# Nanobody changes against a UPF0033 domain

The target is a UPF0033 domain-containing protein from Gammaproteobacteria.

Target sequence: MKIDAIGLICPEPIMLLHKAIHESDSGQIIELIATDPAAKKDVEKFCEFLCHQLISFEKKDDQLIFRIKKK

Starting nanobody, numbered sequentially along the chain: QVQLQESGGGLVQAGGSLRLTCALSERSSDILALGWFRQPPGKEREFVASLFVKLGILHYTDSVKGRFTISRDNAENTLYLQMNSLKTEDTAVYYCAAAELIRGRSPYIETYWGQGTQVTVSS

The two are predicted to dock like this:
Amino acid sequence: MKIDAIGLICPEPIMLLHKAIHESDSGQIIELIATDPAAKKDVEKFCEFLCHQLISFEKKDDQLIFRIKKK
Amino acid sequence: QVQLQESGGGLVQAGGSLRLTCALSERSSDILALGWFRQPPGKEREFVASLFVKLGILHYTDSVKGRFTISRDNAENTLYLQMNSLKTEDTAVYYCAAAELIRGRSPYIETYWGQGTQVTVSS
Repeated sequence: MKIDAIGLICPEPIMLLHKAIHESDSGQIIELIATDPAAKKDVEKFCEFLCHQLISFEKKDDQLIFRIKKK
Repeated sequence: QVQLQESGGGLVQAGGSLRLTCALSERSSDILALGWFRQPPGKEREFVASLFVKLGILHYTDSVKGRFTISRDNAENTLYLQMNSLKTEDTAVYYCAAAELIRGRSPYIETYWGQGTQVTVSS
């Protein structure tokens, strides 16, 4: 599942991510693409706070790309 | 800055019930999520349950589903955890936590934690 959060700022990328995780099954992978510089720390806190696994983080050009596993 | 205070812990027999209460020090429209965590003896703190405020979405760890209920009283600025059918494995220090949007030029999310309340389930 892929979430486009380009151009969105905190807290919008996190709100989209949470909704997608809620609609997903355990073990599913969600990909989030964001441009907000705060997104990296926000996703890290979100995953820790709600017990989801941040599998990977990449920065390509101005885009932050996260892969999160629903636990 | 919001502060969190847990209460309602204690000693209970297996199969019993407890209700934990978390009082928030101030009302904030920028609280995004509220949650309960626990730290069993000799183990790391683990997630129990959460409430996403604006979406009303609830999430529970598998081991407590059907037994624990997270709820909120917005008028009293209070978060609850109703714990039923308690097991010895539920013995832990229980923490209340909040995720708050910090506004400004570059908004970000900050998390806050209570001091914890002990729950002990005897067989």

All structures here are computer models, and the binding outcomes are predictions drawn from them, not measurements.

## The loops around target L50 and C10

Binder S50, in CDR2, grazes target L50. Does S50→L make the binder stick better?

Prediction: No, binding is worse than for the starting design, our initial reference. No reliable complex emerges, so crowding by the larger leucine is only a possibility.

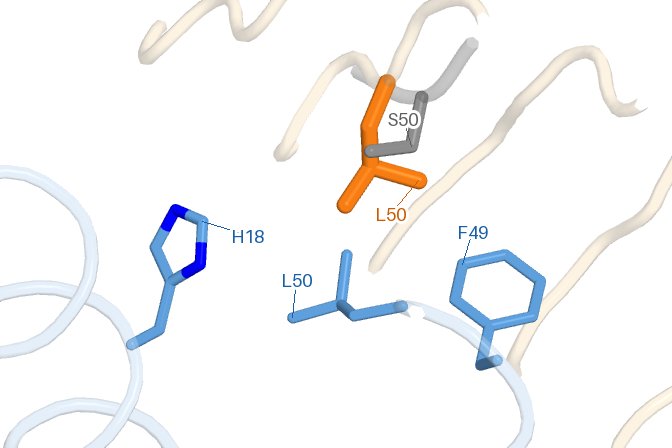
S50→L near target H18, F49 and L50, with the old side chain gray, the new one orange and target residues blue. Throughout, dashed lines are the polar contacts of just the one model drawn; a bond that most other predictions lack is treated as absent in the text.

Binder S106, in CDR3, has no lasting target contact. Does S106→R reduce affinity?

Prediction: No, affinity seems steady. The arginine only brushes target P37, probably too lightly to matter.

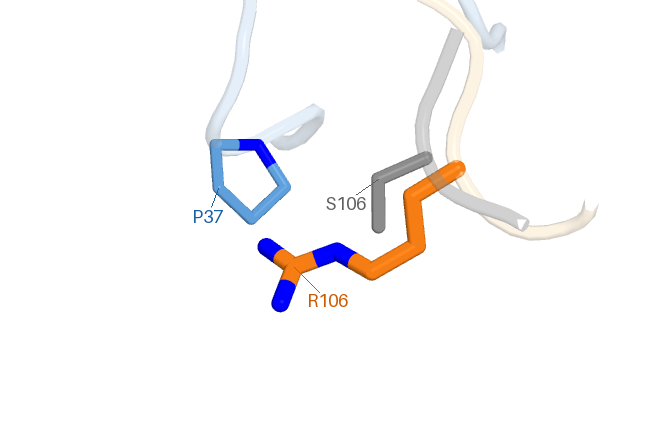
S106→R with target P37.

Binder A33, in CDR1, rests against target F49. Where does the A33→Y variant stand?

Prediction: Far ahead, and it becomes the reference. The tyrosine lies against target H18, F46, F49 and L50 and hydrogen-bonds to H18. Its ring likely fills space that alanine leaves empty between the helices. Binder F47 and F52 give up some contacts, while binder S50 gains a hydrogen bond to the target F49 backbone and binder D62 a salt bridge to target K71.

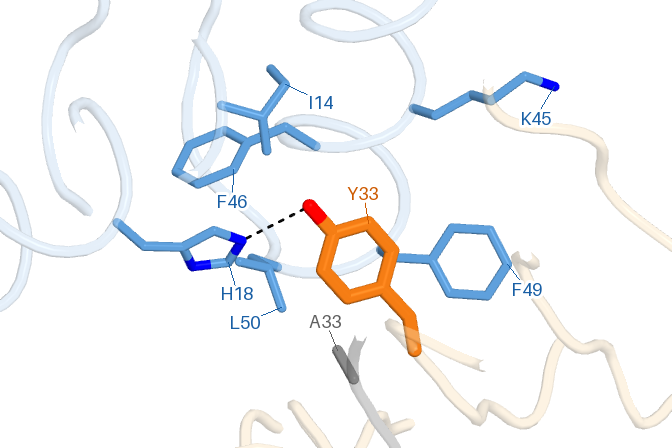
A33→Y among target I14, H18, K45, F46, F49 and L50.

Binder P107, in CDR3, touches target loop residues I9 and C10. Does P107→K affect binding?

Prediction: It seems to: binding weakens. Lysine keeps C10 but loses I9. A compact, rigid proline may suit this uncharged spot better than a flexible, charged chain.

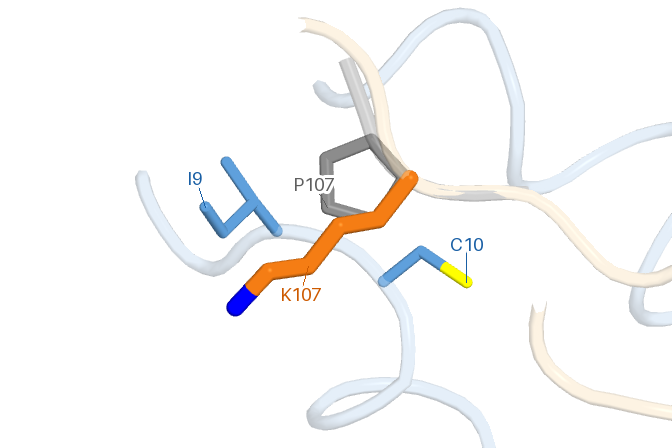
P107→K beside target I9 and C10.

## CDR2 beside target H18

Binder F52 leans on target H18, while binder E100, in CDR3, has no stable contact. Does F52→N with E100→Q improve binding?

Prediction: No, binding is on a par, and the reference stays. N52 hydrogen-bonds to H18, and Q100 finds no partner. The polar bond may roughly compensate for the lost ring.

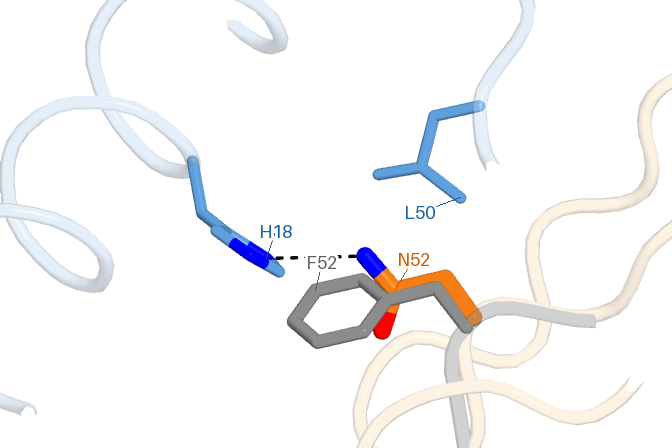
F52→N near target H18 and L50.

Binder F52 still meets target H18, and nearby K54 makes no lasting contact. Does F52→N with K54→I make the binder stick better?

Prediction: Yes, binding improves, and both changes carry forward. N52 hydrogen-bonds to target H18 and touches L50, while I54 settles against target M15 and H18. Binder L55 also reaches target H22. Added nonpolar contact from isoleucine is a plausible explanation, though K54→I is never tested alone.

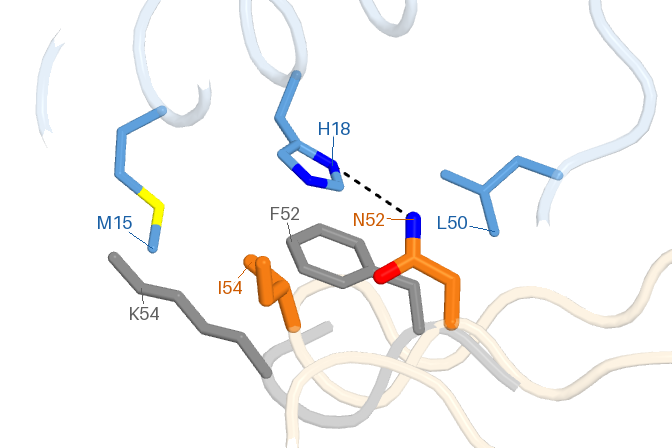
F52→N and K54→I with target M15, H18 and L50.

## CDR3 beside target D42 and K45

Binder I109 nestles against target I14, D42 and K45, and its backbone hydrogen-bonds to D42. Does I109→N reduce affinity?

Prediction: Yes, affinity seems to fall sharply. The model finds no dependable arrangement of the complex. Polar asparagine is probably a poor substitute for a hydrocarbon side chain beside I14.

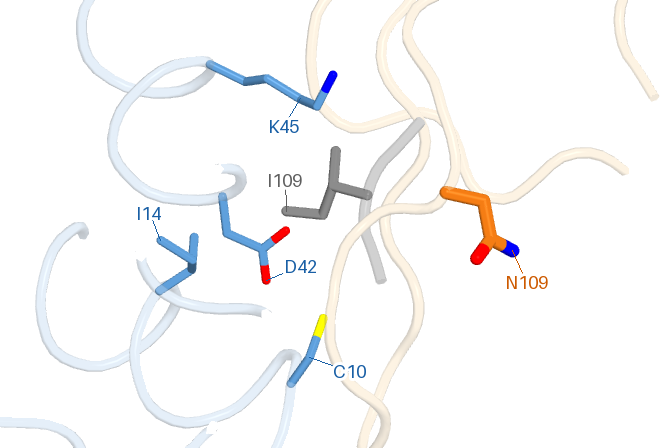
I109→N, overlaid on the earlier design's pose, with target C10, I14, D42 and K45.

With binder I109 still against target I14, D42 and K45, where does the I109→F variant stand?

Prediction: Far behind the reference. Phenylalanine keeps those contacts and the backbone bond, and adds target C10 and P11. However, binder I54 loses target H18, and the salt bridge to target K71 disappears. The bulky ring may shift the whole binder, suggesting that shape matters here as well as nonpolar character.

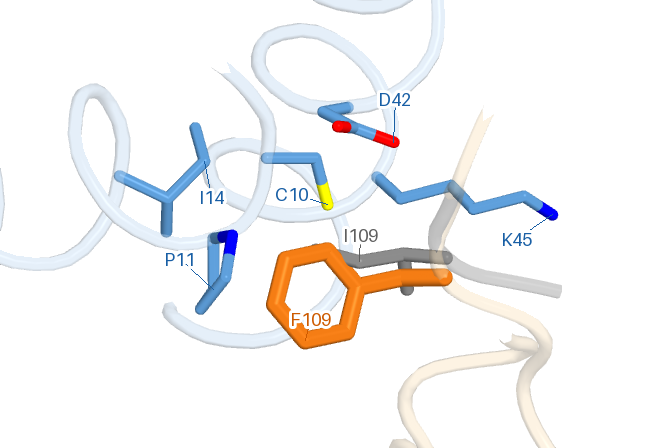
I109→F among target C10, P11, I14, D42 and K45.

## The loops around target M15, H22 and P11

Binder L55, in CDR2, lies against target H22. Does L55→N affect binding?

Prediction: It seems to: binding improves, making this variant the reference. Asparagine has no persistent target contact, so the contacts do not explain the gain. A polar residue may simply suit an exposed position.

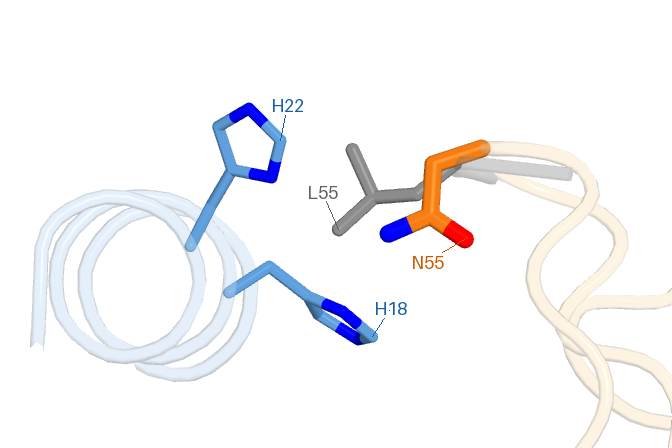
L55→N near target H18 and H22.

Binder L32, in CDR1, just skims target M15. Does the L32→V version bind better?

Prediction: No, binding is comparable, and L32 stays. The shorter valine loses that marginal contact, which probably contributes little.

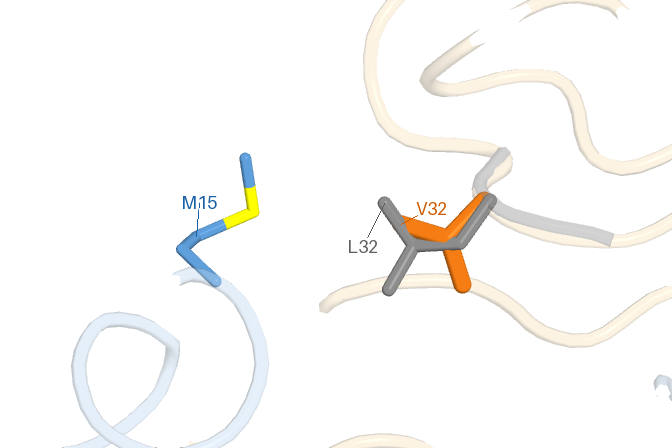
L32→V with target M15.

Binder Y33 touches target H18, F46, F49 and L50 and hydrogen-bonds to H18. Does Y33→A make the binder stick better?

Prediction: No, it makes binding much worse. No credible complex forms, although the starting design has alanine here. The altered CDR2 may leave the binder more dependent on the tyrosine.

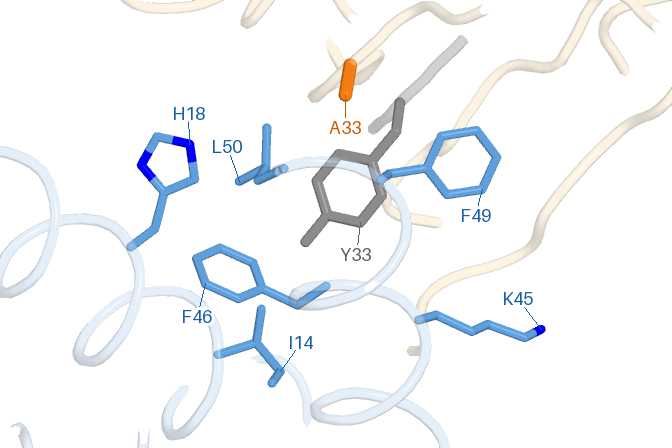
Y33→A among target I14, H18, K45, F46, F49 and L50.

Binder L101, in CDR3, sits against target P11. Does L101→I reduce affinity?

Prediction: No, affinity seems steady, and the reference is unchanged. Isoleucine also meets P11, presumably offering a similar nonpolar surface.

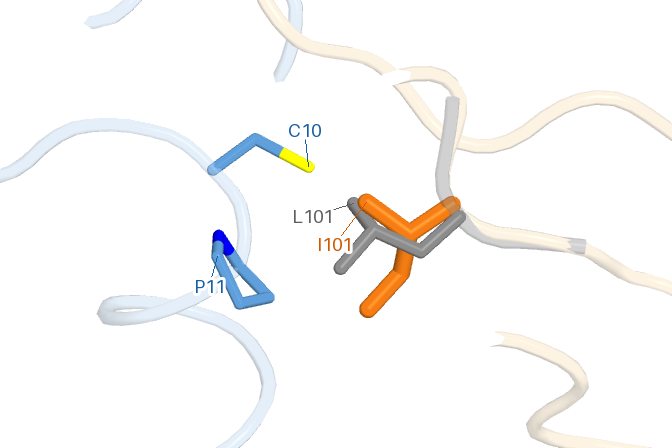
L101→I beside target C10 and P11.

## CDR1 and CDR2 between target H18 and F49

Binder Y33 spans target H18, F46, F49 and L50, and binder L101 touches target P11. Where does Y33→A with L101→F stand?

Prediction: Far behind the reference, with no trustworthy placement on the target. Y33→A alone causes a large decline, so we learn only that L101→F does not rescue it.

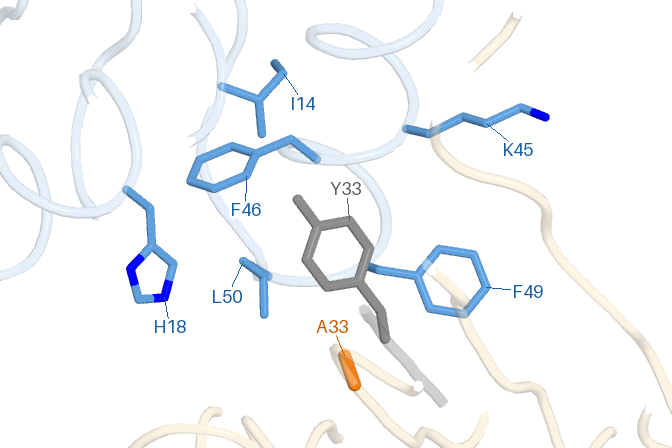
Y33→A with target I14, H18, K45, F46, F49 and L50.

Binder N52 hydrogen-bonds to target H18 and touches target L50. Does N52→L affect binding?

Prediction: It seems to: binding weakens. Leucine touches H18 but cannot supply the hydrogen bond, and binder I54 loses target M15 and H18. Since phenylalanine serves about as well as asparagine earlier, polarity may matter chiefly in positioning the loop once I54 is present.

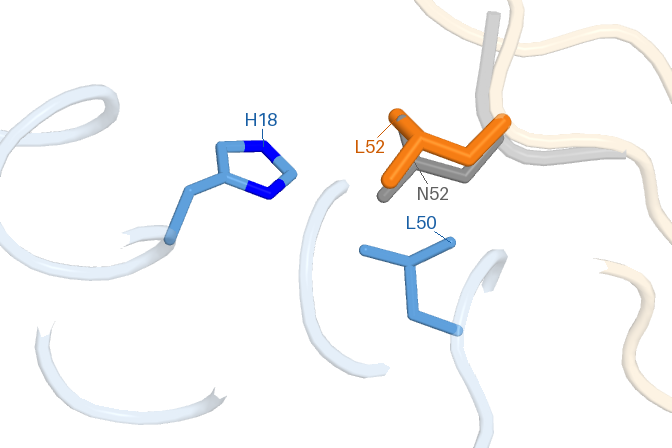
N52→L near target H18 and L50.

Again binder Y33 contacts target H18, F46, F49 and L50, and binder L101 meets target P11. Does Y33→W with L101→F improve binding?

Prediction: No, binding declines steeply, and the model cannot place the binder reliably. Tryptophan is larger and lacks tyrosine's hydroxyl, so it may fit poorly, but neither change is tested alone.

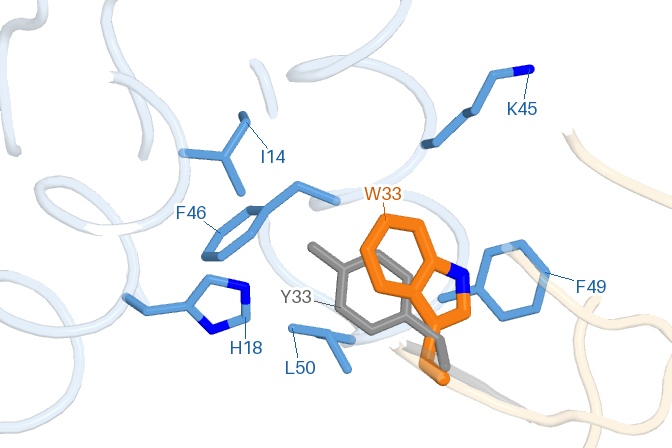
Y33→W, overlaid on the earlier design's pose, with target I14, H18, K45, F46, F49 and L50.

Binder S50 hydrogen-bonds to the target F49 backbone, and binder I54 touches target M15 and H18. Does S50→P with I54→V make the binder stick better?

Prediction: No, binding is much worse. P50 touches target F49 and L50 but lacks the hydrogen bond, and V54 keeps only M15. Binder framework residues F37 and F47 also lose contacts. Either change could be responsible, though both replacements tried for S50 remove its hydroxyl and appear in weaker variants.

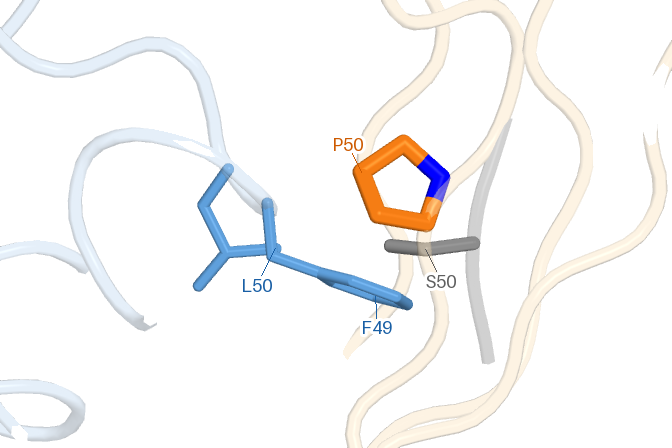
S50→P beside target F49 and L50, with the old binder overlaid on the new pose.

## The whole interface

The best design carries A33→Y, F52→N, K54→I and L55→N. It is predicted to bind far better than the start, in a confidently modelled complex.

Final sequence: QVQLQESGGGLVQAGGSLRLTCALSERSSDILYLGWFRQPPGKEREFVASLNVINGILHYTDSVKGRFTISRDNAENTLYLQMNSLKTEDTAVYYCAAAELIRGRSPYIETYWGQGTQVTVSS

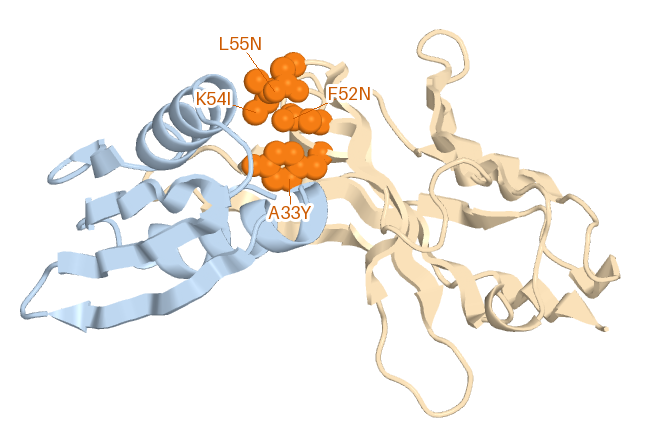
The final complex, with the target pale blue, the binder pale orange and side chains that differ from the start as orange spheres.

The predictions favor a binder anchored by tyrosine at position 33, covering target F46, F49 and L50 while hydrogen-bonding to H18, and by isoleucine at 109, against target I14, D42 and K45. Binder F37, F47, A97 and A99 also surround target F49, though none is varied.

In CDR2, they favor a small serine at 50 bonding to the target backbone, asparagine at 52 paired with isoleucine at 54 along target M15 and H18, and polar asparagine at 55. Against the target's I9–P11 loop, they favor proline at binder 107 and either leucine or isoleucine at 101.

They argue against alanine at binder 33, asparagine or phenylalanine at 109, leucine at 50 or 52, and lysine at 107. The combinations Y33→W with L101→F and S50→P with I54→V are also disfavored.